Engineer: The target is a MafI family immunity protein from Streptomyces. The site spans helices and loops, mixing acidic side chains with nonpolar ones. Our binder is an antibody Fv, with heavy chain HC and light chain LC, each numbered sequentially.

Target sequence: MQPTESPDALLRSTTENIARRASEQNHYSASLGSILELIDNDEVELALDELARVVEYFRIPILRSEYDRLATVATLLDSMDSLTETGIHRFITA

Starting binder: VH: QVQLVQSGAEVKKPGSSVKVSCKASGYTFTIIKDSWVRQAPGQGLEYLGIIYPNLGYINYNEKFKGRVTITADKSTSTAYMELSSLRSEDTAVYYCARGVQYSPTTSHWFQVWGQGTMVTVSS VL: DVVMTQSPLSLPVTLGQPASISCRSSQSLPERLAKKALYWFQQRPGQSPRRLIYKLSNRDSGVPDRFSGSGSGTDFTLKISRVEAEDVGVYYCMQRSDTLATFGQGTKLEIK

The two are predicted to dock like this:
């Protein structure tokens, strides 16, 4: 496994992967775009929390690799409760 | 109960380096993270940086970037902080603090503290 | 960068009386995030710091219930309902941001 990126880099790439799959449906693409803006404005803790809430609300399918990256970000930010409170592990598809 | 034992006091000349160790006694514990903080005489706490050994992640307070190096040896449950190019204002007690138990319902920030290591920098 | 400002810096208190320590952050966060980022530490004379309160209001194991933390936005408070002799020491607030931490200047609690 590659050395861990910074929390903002990990979160950005993960959000972009989710957004790329969602662009064909687009009913939550504006929400994902707003999360990317939070990351670009150095609001990484807020961005993680909002991403988890967006995934929960829209029931967005996520890959195991994406969940694992989110868990790494959450561990670095001491924010695992953003993931556990939203229960987004339930949306892992592969 | 985890106890963190740090290396003994050091007296250093300006321009030299110091390396402080921090080892968990008793049990071998997974180091979730190891953080370093210092306290100059009569002053408050100042954060130096952090290592997450299993994640391969390190970050430093910008004030010390380029002078501080934090490392860990998981096999001995020991972390190290090295500060180079020492100056008199680096005279302080240096503390390690760890997160040792992962739980989503608590916090790993400064969960357990070492006893401190006095580093004196004098000409 | 985050700046944490404590008040008062010196707090003489009569045994058995309440004490209140304020901490203000230069960084404004929504409440659900602010409570994840705010911590309190106690340093008794000659000892290492000890974590008292994590994530705004959660007491660590072995911390008496006379200690409580609260706050929102940028303003946070540590209260001691009835000060005891062992409470003498310096109290620090701390806010984490990303993987970094910023401590307040400390509040020295003394018995009158």
């Amino acid at each position: 496994m590659q050395p861990t990126e910074s929390p903002d880099a990990l979160l950005r790439s993960t959000t972009e992967n989710i957004a790329r799959r969602a662009s064909e449906q687009n009913h939550y693409s504006a929400s994902l775009g707003s999360i990317l803006e939070l990351i670009d404005n150095d609001e990484v803790e807020l961005a993680l929390d909002e991403l988890a809430r967006v995934v929960e609300y829209f029931r967005i399918p996520i890959l195991r690799s994406e969940y694992d990256r989110l868990a790494t970000v959450a561990t670095l930010l001491d924010s695992m409760d953003s993931l556990t409170e939203t229960g987004i592990h339930r949306f892992i598809t592969a | 109960q985890v106890q963190l034992v740090q290396s003994g006091a050091e007296v250093k000349k300006p321009g030299s380096s110091v390396k402080v160790s921090c080892k968990a006694s008793g049990y071998t514990f997974t180091i979730i993270k190891d953080s370093w903080v210092r306290q100059a005489p009569g002053q408050g706490l100042e954060y130096l940086g952090i290592i997450y050994p299993n994640l391969g992640y390190i970050n430093y307070n910008e004030k010390f970037k380029g002078r501080v190096t934090i490392t860990a040896d998981k096999s001995t449950s020991t972390a190290y902080m090295e500060l180079s190019s020492l100056r008199s204002e680096d005279t302080a007690v240096y503390y390690c603090a760890r997160g040792v138990q992962y739980s989503p319902t608590t916090s790993h920030w400064f969960q357990v503290w070492g006893q401190g290591t006095m580093v004196t920098v004098s000409s | 960068d985050v700046v944490m400002t404590q008040s008062p810096l010196s707090l003489p208190v009569t045994l058995g009386q309440p004490a209140s320590i304020s901490c203000r952050s230069s960084q404004s966060l929504p409440e659900r995030l602010a409570k994840k980022a705010l911590y309190w530490f106690q340093q008794r004379p000659g000892q290492s710091p000890r974590r008292l309160i994590y994530k705004l209001s959660n007491r660590d194991s072995g911390v008496p219930d006379r200690f409580s933390g609260s706050g929102s936005g940028t303003d946070f408070t540590l209260k001691i309902s009835r000060v005891e002799a062992e409470d003498v020491g310096v109290y620090y607030c701390m806010q984490r941001s990303d993987t970094l931490a910023t401590f307040g200047q400390g509040t020295k609690l003394e018995i009158k």

Analyst: Every structure and binding outcome we discuss is a computed prediction, not a measurement.

Engineer: In the first round, does LC p.Lys36Tyr raise or reduce affinity for the target?

Analyst: It reduces predicted affinity. LC Lys36, in CDR-L1, forms salt bridges with target Asp49 and Asp81 and a hydrogen bond with Ser82. The tyrosine variant has no reliable binding pose, plausibly because a neutral ring cannot replace a positive charge between those carboxylates.

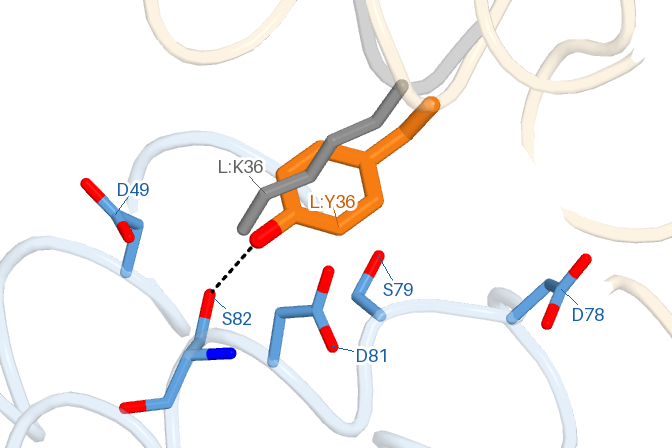
LC p.Lys36Tyr, with the old side chain gray, the new one orange and target residues, including Asp49, Asp81 and Ser82, blue. The close-ups each come from a single predicted structure, whose polar contacts are dashed; the text follows the consensus of the predictions, so the two can differ.

Engineer: Which way does binding move with HC p.Trp109Asn plus LC p.Arg32Asp?

Analyst: Downward, in the prediction. HC Trp109 in CDR-H3 rests against target Asp78, while LC Arg32 in CDR-L1 pairs with target Asp49 and Glu50. The variant cannot be placed with confidence. Losing the large ring or bringing an acid toward other acids could each be responsible.

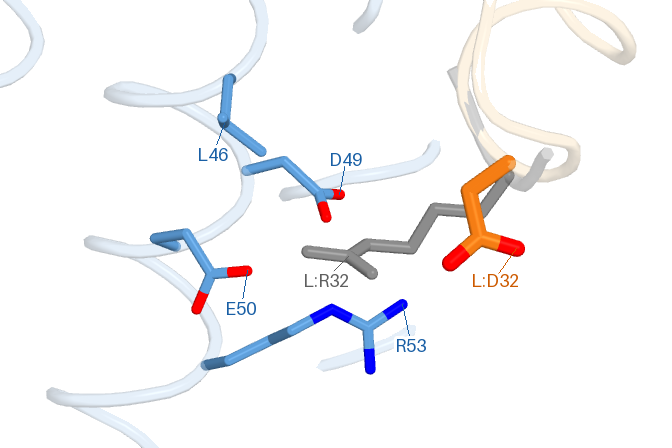
LC p.Arg32Asp, overlaid on the earlier pose beside target Asp49, Glu50 and Arg53.

Engineer: What's the likely effect of LC p.Arg32Asn with LC p.Lys36Tyr?

Analyst: Likely a loss in binding. These substitutions remove the CDR-L1 charges that engage target Asp49, Glu50 and Asp81, and no convincing pose emerges. Tyrosine is already unfavorable alone, so the asparagine's share is unknown.

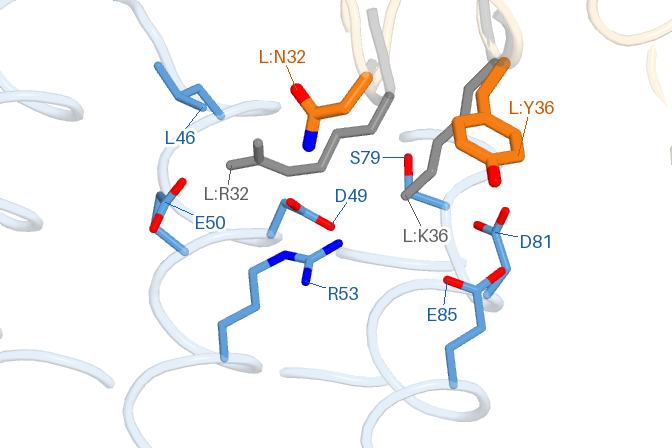
LC p.Arg32Asn and LC p.Lys36Tyr, overlaid on the earlier pose near target Asp49, Glu50 and Asp81.

Engineer: Does LC p.Pro30Val with LC p.Lys36Ile do anything to binding?

Analyst: Yes, it weakens modelled binding. LC Pro30 only grazes target Leu46, whereas LC Lys36 supplies salt bridges that isoleucine cannot make. The lost charge is the likelier cause, though the paired change and an uncertain pose leave that open.

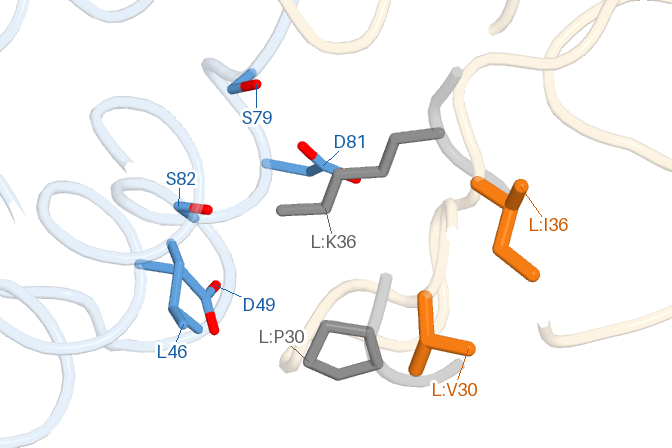
LC p.Pro30Val and LC p.Lys36Ile, overlaid on the earlier pose near target Leu46, Asp49 and Asp81.

Engineer: Is binding better after HC p.Trp109Tyr with LC p.Arg32His, or not?

Analyst: It's predicted to be worse. Tyrosine offers target Asp78 a smaller ring, and histidine, usually uncharged, is a poor substitute for arginine beside target Asp49 and Glu50. Either could matter, and the variant's placement is too doubtful to show new contacts.

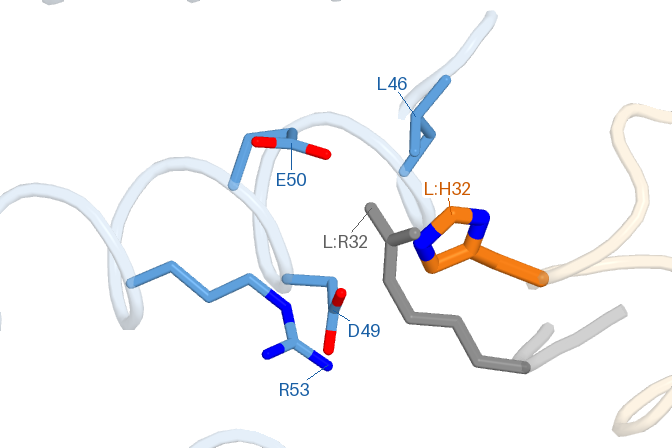
LC p.Arg32His beside target Leu46, Asp49, Glu50 and Arg53.

Engineer: Does LC p.Leu33Asn raise or reduce affinity?

Analyst: It reduces computed affinity. LC Leu33 lies against target Leu46 and Asp49, and the asparagine variant finds no dependable pose. A polar amide probably covers the target's leucine poorly, suggesting that CDR-L1 needs nonpolar contact as well as charge.

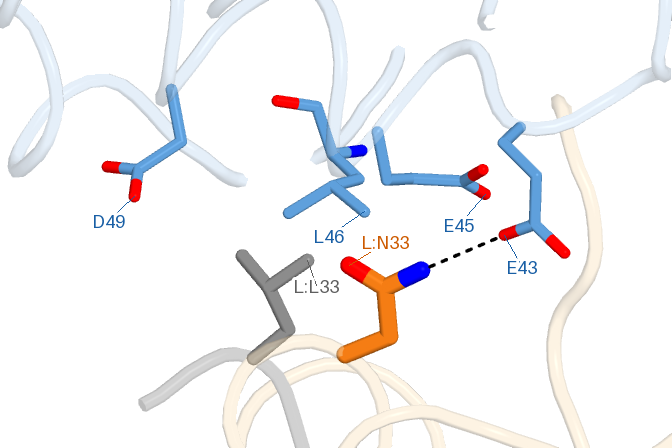
LC p.Leu33Asn among target Glu43, Glu45, Leu46 and Asp49.

Engineer: For HC p.Tyr57Ser, what is the direction of any change?

Analyst: Downward: predicted binding deteriorates. This CDR-H2 tyrosine touches target Glu5, Pro7 and Leu76. Serine may be too short to span them, although there is no trustworthy pose to confirm that.

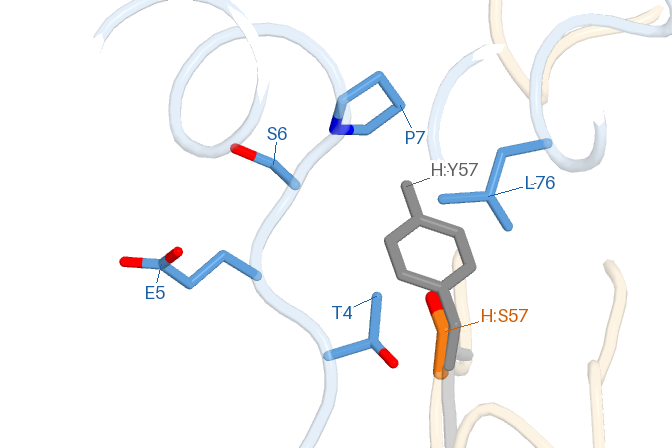
HC p.Tyr57Ser, overlaid on the earlier pose near target Glu5, Pro7 and Leu76.

Engineer: What should we expect from HC p.Tyr52Ile with LC p.Lys55His?

Analyst: Likely weaker binding. HC Tyr52 in CDR-H2 leans on target Leu76 and hydrogen-bonds to its backbone. LC Lys55 in CDR-L2 engages both the backbone and the charge of target Asp78. Isoleucine lacks the hydroxyl and histidine a dependable charge, but with the pose unresolved and both changed together, neither can be singled out.

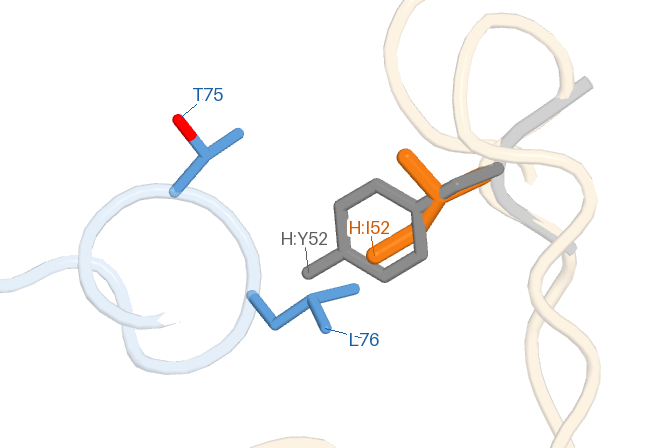
HC p.Tyr52Ile, overlaid on the earlier pose beside target Thr75 and Leu76.

Engineer: Does LC p.Ala37Arg affect binding at all?

Analyst: Yes, it strengthens predicted binding, and this variant becomes the current lead. Alanine at this CDR-L1 position has no consistent contact. Arginine forms salt bridges with target Asp42 and Glu45 and a hydrogen bond to the Asp42 backbone, so its length and charge probably explain the gain.

Other contacts adjust. HC His108 now meets target Asp78, while HC Tyr52 loses its hydrogen bond to target Leu76 and HC Tyr57 leaves target Pro7.

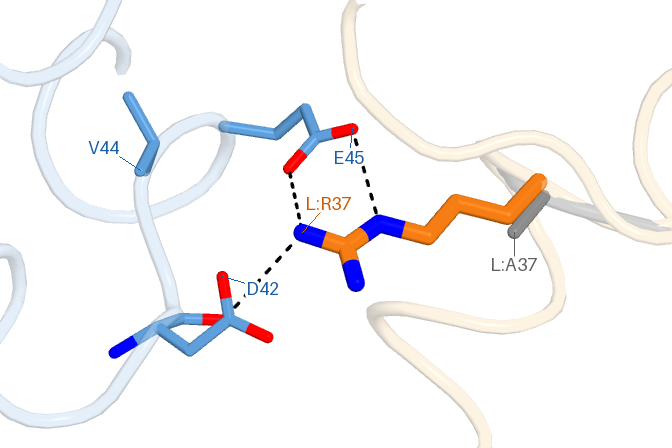
LC p.Ala37Arg near target Asp42, Val44 and Glu45, with the old binder overlaid on the new pose.

Engineer: Is binding better after HC p.Gly56His with HC p.Thr106Gln, or not?

Analyst: It's predicted to be about the same, so neither is carried forward. HC His56 keeps glycine's backbone hydrogen bond with target Thr4 and adds contact with Met1. HC position 106 only brushes target Asp78 with either side chain. Contacts elsewhere come and go, with no evident net benefit.

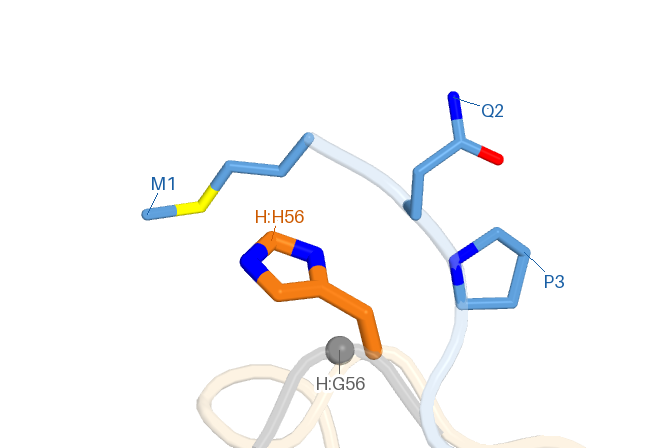
HC p.Gly56His beside target Met1, Gln2 and Pro3.

Engineer: Does HC p.His108Tyr raise or reduce affinity?

Analyst: It reduces expected affinity. In the current lead, this CDR-H3 histidine sits against target Asp78. With tyrosine, the complex has no well-defined arrangement, perhaps because the larger ring does not fit there.

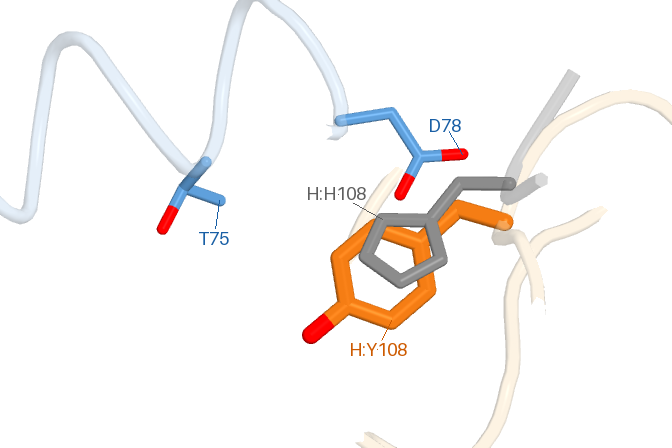
HC p.His108Tyr beside target Thr75 and Asp78.

Engineer: Which way does binding move with HC p.Tyr57Gln?

Analyst: There's no real change in the prediction, and the current lead stays. Tyrosine contacts target Thr4 and Leu76, while glutamine holds no lasting contact. The pose shifts: CDR-H2 loses other contacts, while LC Arg32 and LC Lys36 settle against target Arg53 and Asp49, respectively. That rearrangement may compensate for the missing ring.

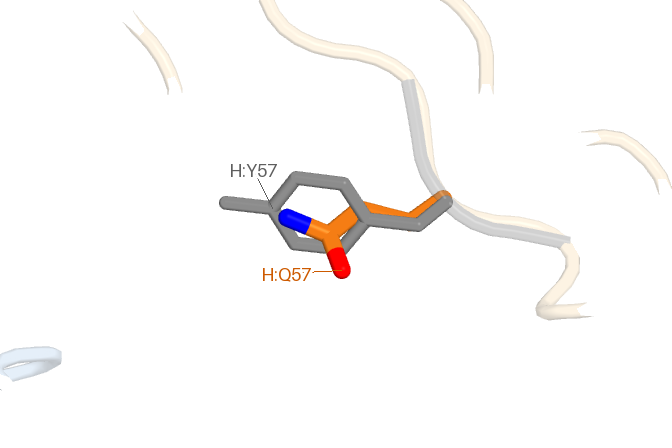
HC p.Tyr57Gln, with the old binder overlaid on the new pose and no target residue near enough to draw.

Engineer: What's the likely effect of HC p.Tyr102Leu with LC p.Asp98Ile?

Analyst: Likely a gain in binding, and both enter the current lead. In CDR-H3, HC Tyr102 has no stable contact going into this round, whereas leucine reaches target Thr75 and Met80. In CDR-L3, LC Asp98 lies near the like charge of target Asp8, whereas isoleucine nestles against target Pro7, Val44 and Leu77. Less repulsion and better nonpolar packing probably help, but the credit cannot be divided between the substitutions.

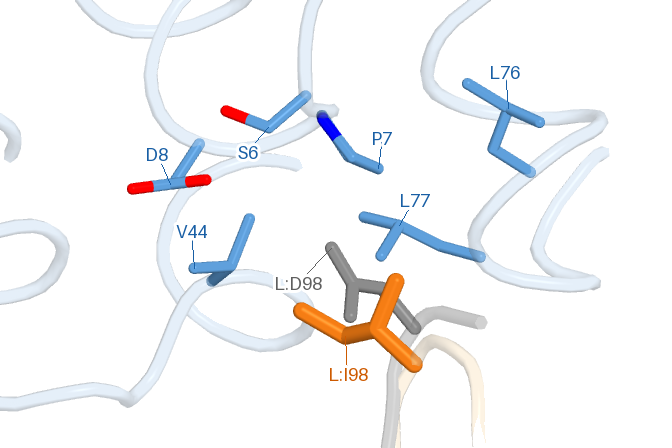
LC p.Asp98Ile among target Pro7, Asp8, Val44 and Leu77.

Engineer: Does HC p.Trp109Tyr alone do anything to binding?

Analyst: Yes, it weakens modelled binding. Tryptophan presses against target Asp78, which tyrosine hardly reaches. HC Leu102 also loses target Thr75 and Met80, and HC Pro104 loses target Asp81. The larger ring may therefore help position CDR-H3 as a whole.

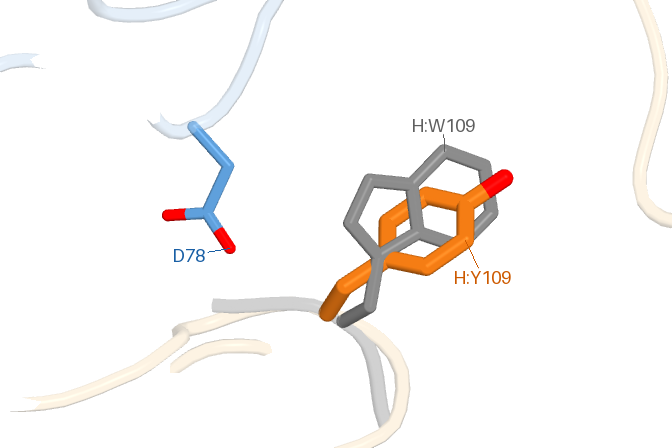
HC p.Trp109Tyr beside target Asp78.

Engineer: Is binding better after LC p.Ile98Pro, or not?

Analyst: Better, in the prediction, so proline joins the current lead. It keeps isoleucine's contacts with target Val44 and Leu77 but drops Pro7, so the contacts don't explain the gain. Proline might hold CDR-L3 in a suitable shape by restricting its backbone.

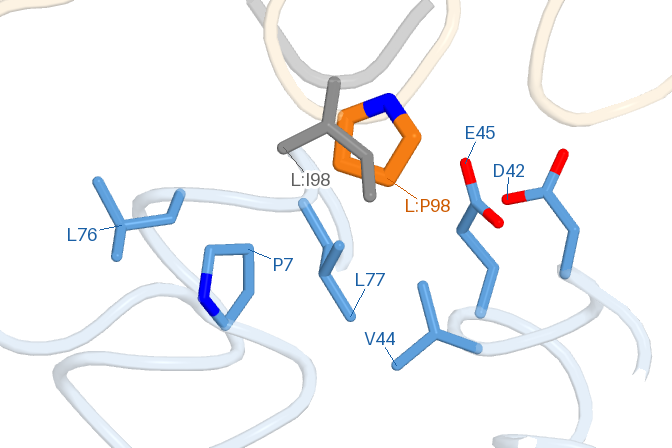
LC p.Ile98Pro near target Pro7, Val44 and Leu77.

Engineer: Does HC p.Tyr57Thr raise or reduce affinity?

Analyst: It reduces predicted affinity sharply. Threonine replaces none of tyrosine's contacts with target Thr4 and Leu76. HC His108 also loses target Thr75 and Asp78, and HC Pro104 loses target Asp81. Since glutamine is tolerated in an earlier lead, losing the ring is an incomplete explanation; the disturbance to CDR-H3 may matter more.

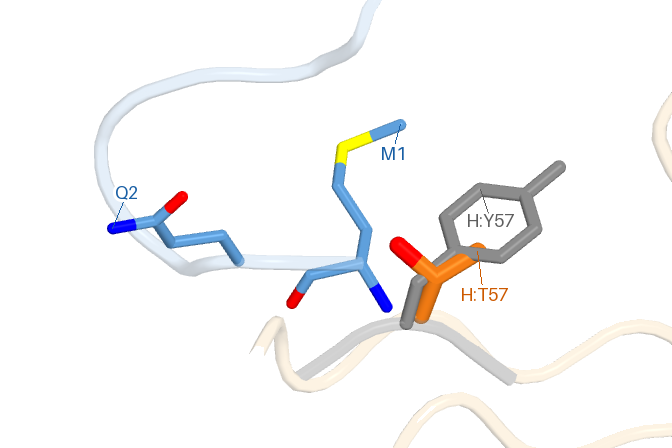
HC p.Tyr57Thr near target Met1 and Gln2, with the old binder overlaid on the new pose.

Engineer: For LC p.Arg32His alone, what is the direction of any change?

Analyst: Steeply downward for computed binding. In the current lead, arginine rests on target Leu46, close to the positive Arg53. Histidine instead hydrogen-bonds to target Glu43, an exchange that doesn't explain so large a drop. The cost may lie in CDR-H3, where HC His108 and HC Pro104 again lose their contacts.

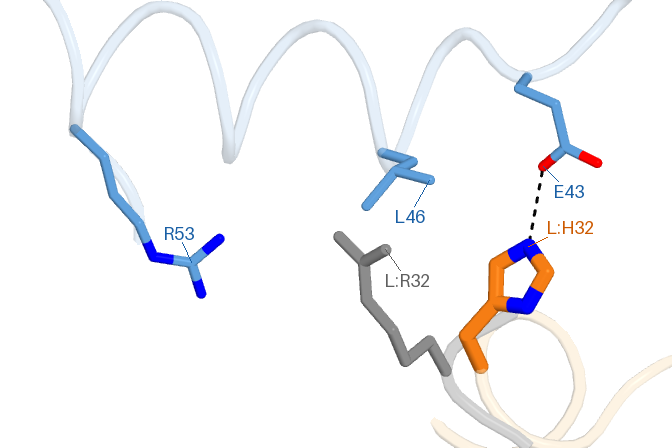
LC p.Arg32His beside target Glu43, Leu46 and Arg53.

Engineer: Which design comes out best overall?

Analyst: The one carrying LC p.Ala37Arg, HC p.Tyr102Leu and LC p.Asp98Pro, the last by way of isoleucine. Its predicted binding is far better than the starting binder's, with moderate confidence in the interface.

Its sequence: VH: QVQLVQSGAEVKKPGSSVKVSCKASGYTFTIIKDSWVRQAPGQGLEYLGIIYPNLGYINYNEKFKGRVTITADKSTSTAYMELSSLRSEDTAVYYCARGVQLSPTTSHWFQVWGQGTMVTVSS VL: DVVMTQSPLSLPVTLGQPASISCRSSQSLPERLAKKRLYWFQQRPGQSPRRLIYKLSNRDSGVPDRFSGSGSGTDFTLKISRVEAEDVGVYYCMQRSPTLATFGQGTKLEIK

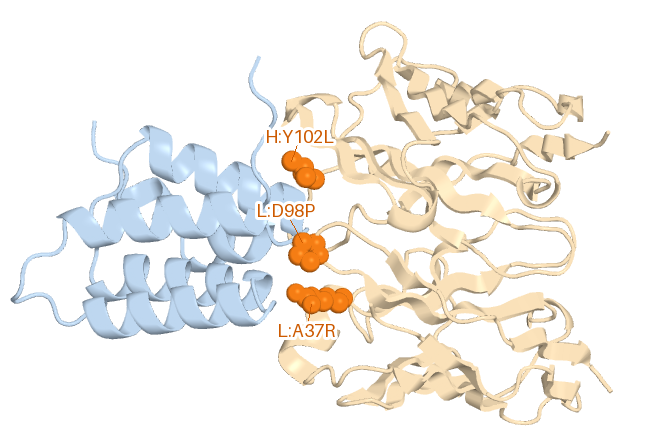
The final complex, with the target pale blue, the binder pale orange, and the side chains of LC Arg37, LC Pro98 and HC Leu102 as orange spheres.

Engineer: What does this target want from a binder?

Analyst: The predictions favor long, positive side chains facing its acids: LC Lys36 at target Asp49, LC Arg37 at Asp42 and Glu45, and LC Arg96 at Glu45. Around target Asp78, they favor histidine at HC 108 and tryptophan at HC 109, alongside hydrogen bonds from HC Ser107, LC Tyr39 and LC Lys55.

They also favor nonpolar contact: LC Leu33 on target Leu46, LC Pro98 on target Val44 and Leu77, and HC Tyr52, Leu55, Tyr57 and Leu102 around target Thr75 and Leu76. Several of these roles rest on modelled contacts without an isolated substitution.

They argue against removing the charge at LC 36, putting asparagine at LC 33, replacing LC Arg32, using tyrosine at HC 108 or 109, or shortening HC Tyr57 to serine or threonine. An acid at LC 98 is probably best avoided too, as is any substitution that loosens CDR-H3 from the target.